Interviewer: The site features a phenylalanine at the end of a strand, beside a histidine-bearing loop and near a helix. It belongs to our target, a DUF3081 domain-containing protein from Ferrimonas, and the binder is a nanobody.

The target sequence is: MSERIDVAPALHAVQLVIENGEVCPQGYKFEGFVADSDNDGYNVSLSHGAVELSIGFHNAYTLKSPNDAATERFLDCINQLLAGKKQGWVSH

The starting nanobody is: QVQLQESGGGLVQAGGSLRLSCVASGRAFQGNYDVWFRQAPGKERKFVAAIIFSLPMYAESVKGRFTISRDNAKNTVHLQMNSLKPEDTAVYYCHSENIDSGEYYWGKGTQVTVSS

Here is the predicted structure of the unmutated complex.
Amino acid sequence: MSERIDVAPALHAVQLVIENGEVCPQGYKFEGFVADSDNDGYNVSLSHGAVELSIGFHNAYTLKSPNDAATERFLDCINQLLAGKKQGWVSH
Amino acid sequence: QVQLQESGGGLVQAGGSLRLSCVASGRAFQGNYDVWFRQAPGKERKFVAAIIFSLPMYAESVKGRFTISRDNAKNTVHLQMNSLKPEDTAVYYCHSENIDSGEYYWGKGTQVTVSS
């Protein structure tokens, strides 16, 4: 894997997880995602399955993923989550 | 052109409170990643608190004492600082980044001085 990840979709997914999800010991959980904030400085994290993306300022990020296929599935899951929001499902 | 202006700094006794404001000209705070940093004399600029959407984040040294909030209607970000300590003395800077465009802005800073 050598392509840069666009973190903006992931940050929007963090918003949806926080707004629609359940509080859990690891942060907020929604649709298989876990979102949390990092107390060490200024990172927010989003995880799904074996993949974790930590996002800082100015598009800085750290990715923990077992392989490229898992990363591609993670990004696809983000896009599916965002597509669900655009199709009008909303948590109240 | 977006400009950020901090206010609310000043001199306060240890144990006191201050409320900082950062006002944007334009529409800087809608959909943004907003941050307060501080810089003590002779030190590097350090993270204090951030808010992205509705998720606040805090440096460990201020957690429980400071509260960040955003008022989108007024294009303003606030930092409520309680139980202030002399080590909180610094220039406080507002920073805002639009997460979709990547454009970011810095304020000029406001001085906070906490006397013991």

How should we read what follows?

Designer: All structures, and all verdicts on whether binding improves, weakens or holds, are computed rather than measured. Numbering runs sequentially along each chain, with no antibody scheme. Each variant changes the current lead, the best nanobody so far, and is compared with it.

Interviewer: What do Val35→Thr in CDR1 and Asp100→Tyr in CDR3 do?

Designer: Predicted affinity is lower. Val35 has no steady contact, while Asp100 hydrogen-bonds to target His12. The variant has no reliable placement, so neither change can be singled out.

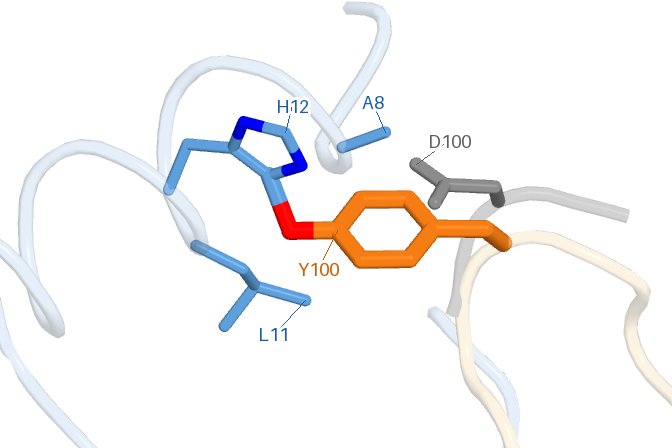
Asp100→Tyr near target Ala8, Leu11 and His12, with the old side chain gray, the new one orange and target residues blue. Each close-up shows one of several predicted models, with close polar atoms joined by dashes; some don't hold up in repeat predictions, and the text doesn't count them.

Interviewer: What about Met57→Leu in CDR2 with Ile99→Leu in CDR3?

Designer: They are predicted to be neutral, so the lead stays. Leu57 only grazes target Ser37 and Val44, where methionine packs, while Leu99 keeps target Leu11 and adds Ala8. A hydrogen bond forms to target Gln15 and the one to His12 disappears, so gains and losses may cancel.

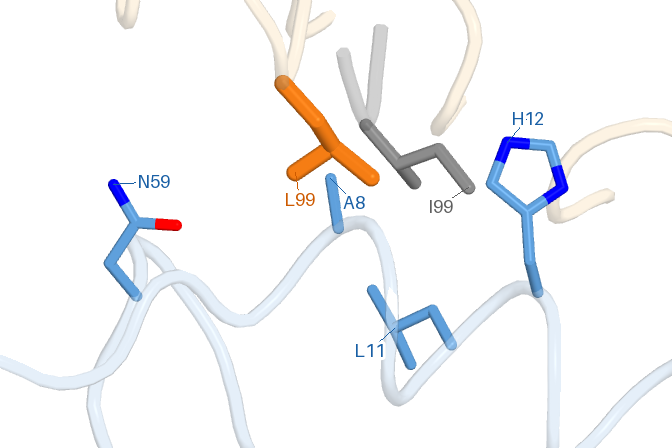
Ile99→Leu beside target Ala8, Leu11, His12 and Asn59.

Interviewer: And Ile52→Tyr with Phe53→Trp, both in CDR2?

Designer: That pair is predicted to be harmful. Both original residues rest on target Leu11, and Phe53 also meets target His12 and Gln15. The variant finds no convincing pose, perhaps because the larger rings crowd the helix.

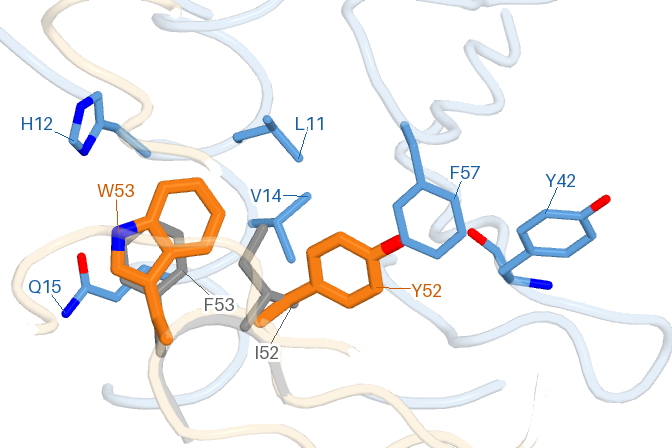
Ile52→Tyr and Phe53→Trp laid onto the earlier pose, near target Leu11, His12 and Gln15.

Interviewer: Suppose Ile52→Val joins Asp100→Tyr and CDR3's Tyr104→His?

Designer: Predicted affinity is lower. The original residues touch target Leu11, His12 and His58, respectively. With all of them altered, the placement is uncertain and the cause unresolved.

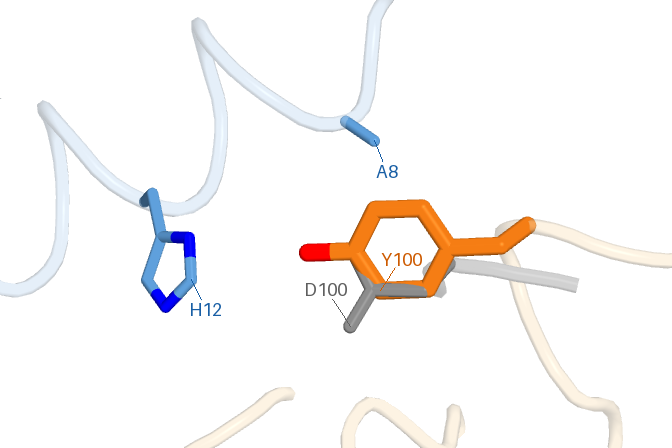
Asp100→Tyr near target Ala8 and His12.

Interviewer: How do Tyr58→Leu in CDR2 and Glu97→Leu in CDR3 fare?

Designer: They are predicted to be deleterious. The binder's Tyr58 merely brushes target Asn39, but Glu97 hydrogen-bonds to the backbone of target His58. Leucine's side chain cannot do that, which may explain why no dependable pose emerges.

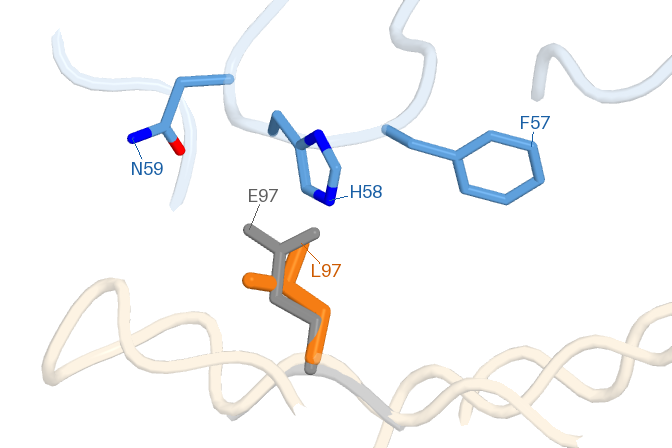
Glu97→Leu laid onto the earlier pose, near target Phe57, His58 and Asn59.

Interviewer: What comes of Ala28→Thr and Tyr33→Trp in CDR1?

Designer: Predicted affinity is higher, and this becomes the current lead. Tyr33 packs against target Phe57 alone. Tryptophan's broader ring also covers target Val44, Ile55 and Gly56, and the residue hydrogen-bonds to Asn59. Position 28 makes no steady contact either way, so tryptophan is the likelier cause, though it is not tested alone.

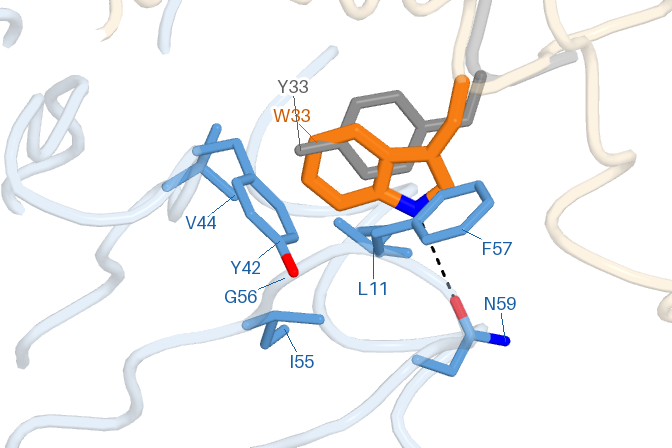
Tyr33→Trp among target Val44, Ile55, Gly56, Phe57 and Asn59.

Interviewer: Now Glu97→Asp together with Asp100→Tyr?

Designer: The combination is predicted to be beneficial and is carried forward. The shorter Asp97 bonds to the backbone of target His58. Tyr100 preserves a hydrogen bond to target His12 and adds packing on Ala8, whose small side chain leaves room for a ring. The same tyrosine appears in earlier losing variants, so its value seems to depend on context.

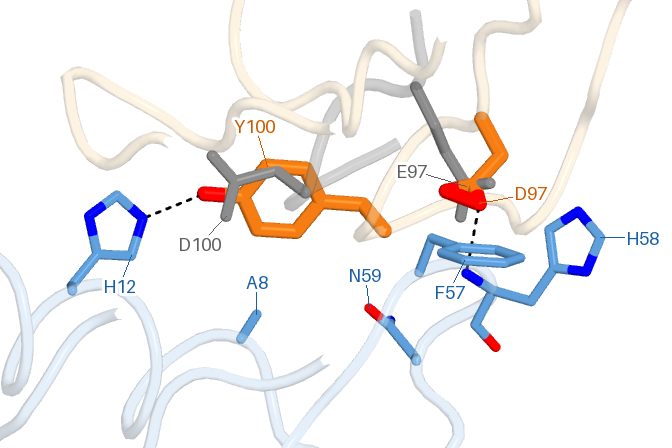
Glu97→Asp and Asp100→Tyr with target Ala8, His12, Phe57, His58 and Asn59.

Interviewer: What if CDR2 takes Phe53→Leu, Leu55→Phe and Tyr58→His?

Designer: These are predicted to be harmless, with no gain to displace the lead. Leu53 touches target Leu11, His12 and Gln15 just as phenylalanine does, suggesting that a nonpolar side chain suffices. Phe55 keeps target Ile18 but gives up Gln15 and Ser37, and binder position 58 loses only faint contacts.

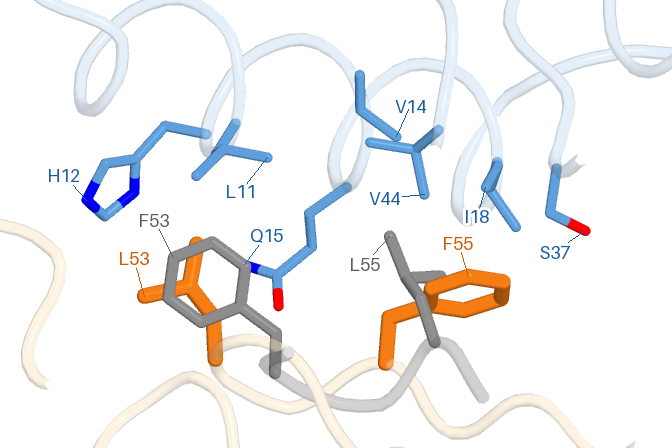
Phe53→Leu and Leu55→Phe near target Leu11, His12, Gln15, Ile18 and Ser37.

Interviewer: And Phe53→His, Asp97→Ser and Ile99→Val?

Designer: Predicted affinity is much lower, with no trustworthy pose. Histidine brings polarity against target Leu11, and serine may be too short to bond with target His58. Ile99, which packs on target Ala8 and Leu11, shrinks too, so blame cannot be assigned.

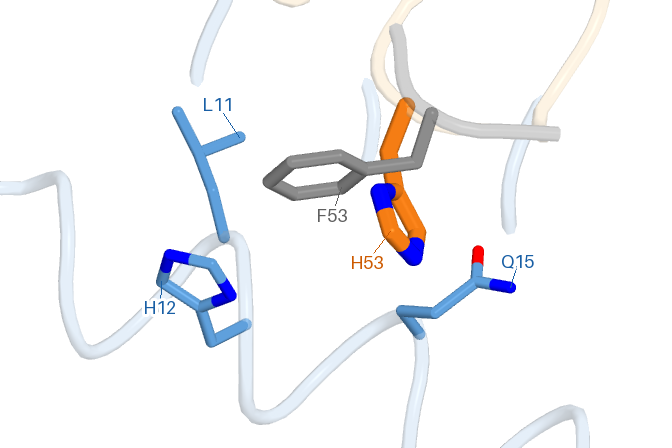
Phe53→His laid onto the earlier pose, near target Leu11, His12 and Gln15.

Interviewer: What happens with Leu55→Arg and Met57→Gly?

Designer: They are predicted to be strongly deleterious, and the placement becomes unreliable. Arginine puts a charge where leucine covers target Ile18, and glycine removes the side chain lying on target Asn43 and Val44. Either could spoil the nonpolar packing.

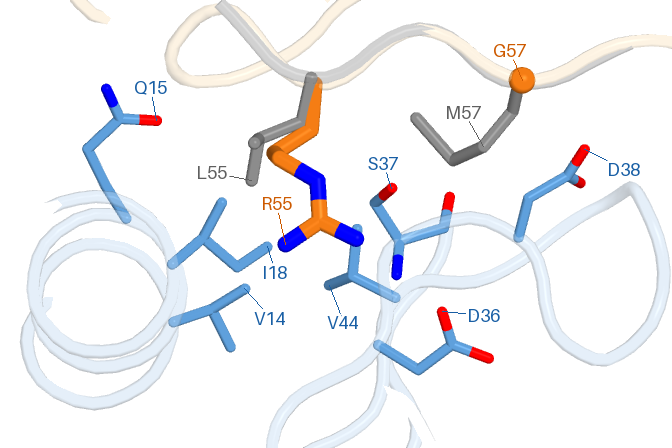
Leu55→Arg and Met57→Gly laid onto the earlier pose, near target Gln15, Ile18, Ser37 and Val44.

Interviewer: How about CDR2's Pro56→Val with Ile99→Val and Tyr100→Phe?

Designer: This set is predicted to be very harmful. Phe100 still meets target Ala8 but, lacking the hydroxyl, loses the bond to His12. Val99 loses target Ala8, and Val56 drops proline's light touch on target Ser37. The missing bond is a plausible cause, though replacing a rigid proline could also loosen the loop.

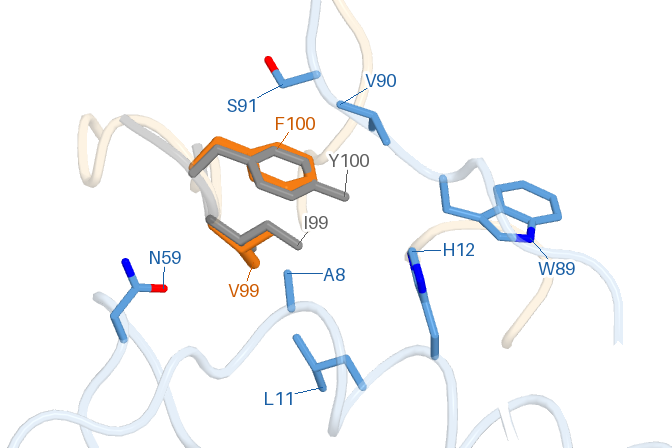
Ile99→Val and Tyr100→Phe near target Ala8, Leu11, His12 and Asn59.

Interviewer: And Val35→Thr paired with Ile99→Val?

Designer: The pair is predicted to be helpful and makes a new lead. Thr35 eases away from target Phe57, while Val99 retains isoleucine's contacts with target Ala8, Leu11 and Asn59. The pose shifts, bringing framework Phe37 onto target Tyr42 and framework Phe47 onto target Asp40. Other contacts vanish, so the gain has no clear explanation, but neither change is inherently damaging.

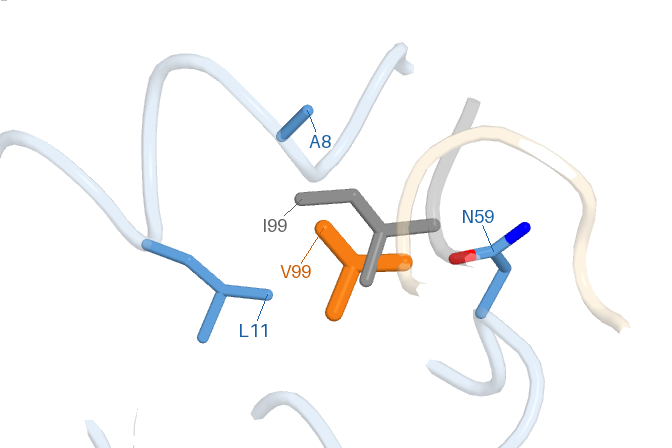
Ile99→Val beside target Ala8, Leu11 and Asn59.

Interviewer: What do Thr35→Asn and Tyr104→Phe bring?

Designer: Much lower predicted affinity. Asn35 packs on target Phe57 more than threonine does, and Phe104 stays on target His58, so the contacts do not explain it. Burying a polar amide against a ring may be costly.

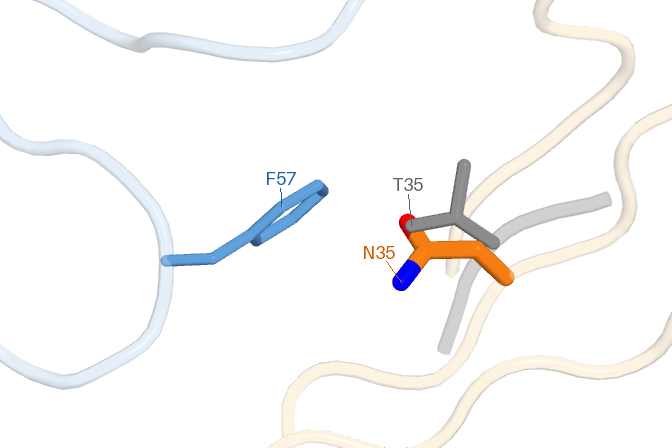
Thr35→Asn next to target Phe57.

Interviewer: What about Gly31→Arg and Asn32→Asp in CDR1, plus Met57→Leu?

Designer: They are predicted to be beneficial, and the lead adopts them. Positions 31 and 32 have no steady contact before or after, and Leu57 again loosens the packing on target Ser37 and Val44. The backbone of Tyr100 gains a bond to target Asn59, so the benefit may come indirectly, through loop shape.

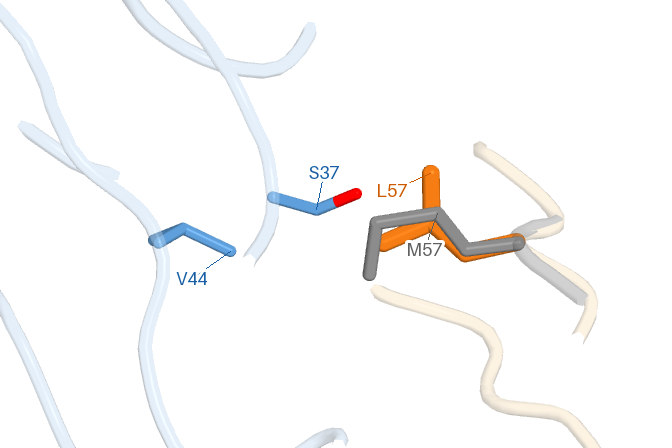
Met57→Leu near target Ser37 and Val44.

Interviewer: And Ile52→Arg with Tyr100→Asn?

Designer: Predicted affinity is far lower, and no credible pose remains. Ile52 only skims target Gln15 and Val44, but a long, charged arginine may fit poorly there. Asparagine also removes the ring that spans target Ala8 and His12.

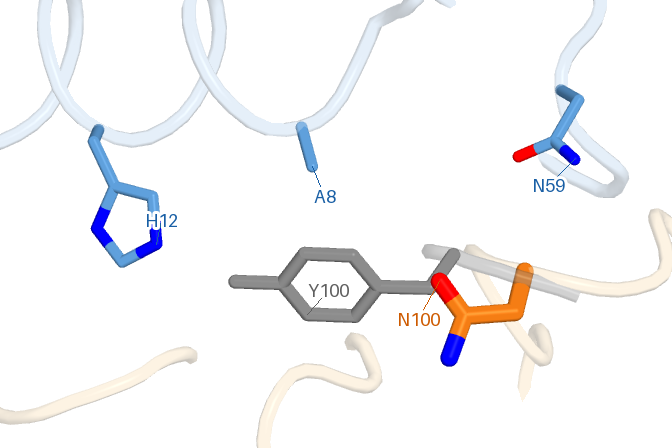
Tyr100→Asn laid onto the earlier pose, near target Ala8, His12 and Asn59.

Interviewer: What follows from Phe53→Glu and Tyr100→Pro?

Designer: They are predicted to be severely deleterious. Glu53 hydrogen-bonds to target His12 but abandons Leu11. Proline loses target Ala8 and His12 and, having no backbone NH, keeps only a faint touch on Asn59. New polar bonds, including one from Ser54 to target Glu19, apparently cannot compensate.

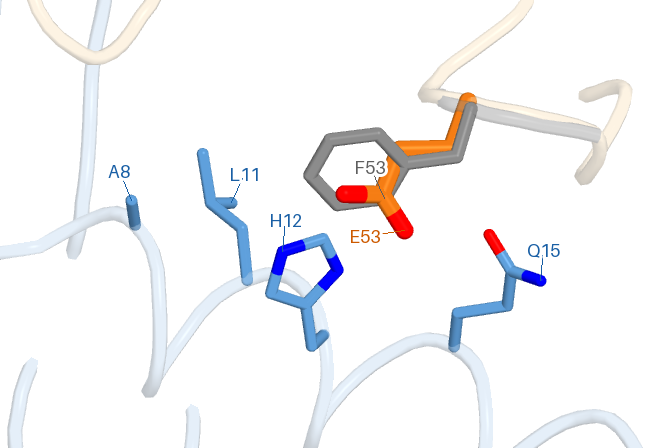
Phe53→Glu near target Ala8, Leu11, His12 and Gln15.

Interviewer: Which design is best overall?

Designer: The one carrying Ala28→Thr, Gly31→Arg, Asn32→Asp, Tyr33→Trp, Val35→Thr, Met57→Leu, Glu97→Asp, Ile99→Val and Asp100→Tyr. Its predicted affinity is far higher than the start's, and its interface is modelled with confidence.

Its sequence is: QVQLQESGGGLVQAGGSLRLSCVASGRTFQRDWDTWFRQAPGKERKFVAAIIFSLPLYAESVKGRFTISRDNAKNTVHLQMNSLKPEDTAVYYCHSDNVYSGEYYWGKGTQVTVSS

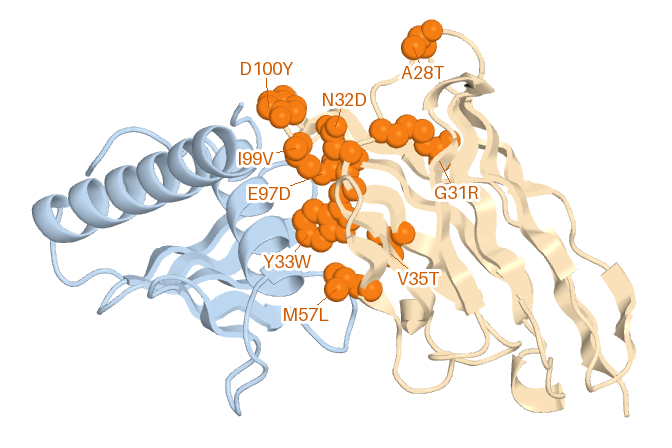
The final complex, with the target pale blue, the binder pale orange and side chains that differ from the start as orange spheres.

Interviewer: So what does this target want from a binder?

Designer: The predictions favor a broad aromatic, tryptophan, at binder position 33, covering target Leu11, Val44, Ile55 and Phe57. Framework Phe37 and Phe47 extend that cover over the loop from target Asp40 to Tyr42. Against the helix, they favor nonpolar residues at binder positions 53, 55 and 99, and a tyrosine at 100 that packs on target Ala8 while bonding to His12. Target His58 suits a carboxylate at binder position 97, with Tyr104 alongside.

They disfavor variants with charged or polar side chains at binder positions 52, 53 and 55, larger rings at 52 and 53 together, asparagine at 35, glycine at 57, or the loss of Asp97 or Tyr100. These changes all come in combinations, so each individual preference remains an inference.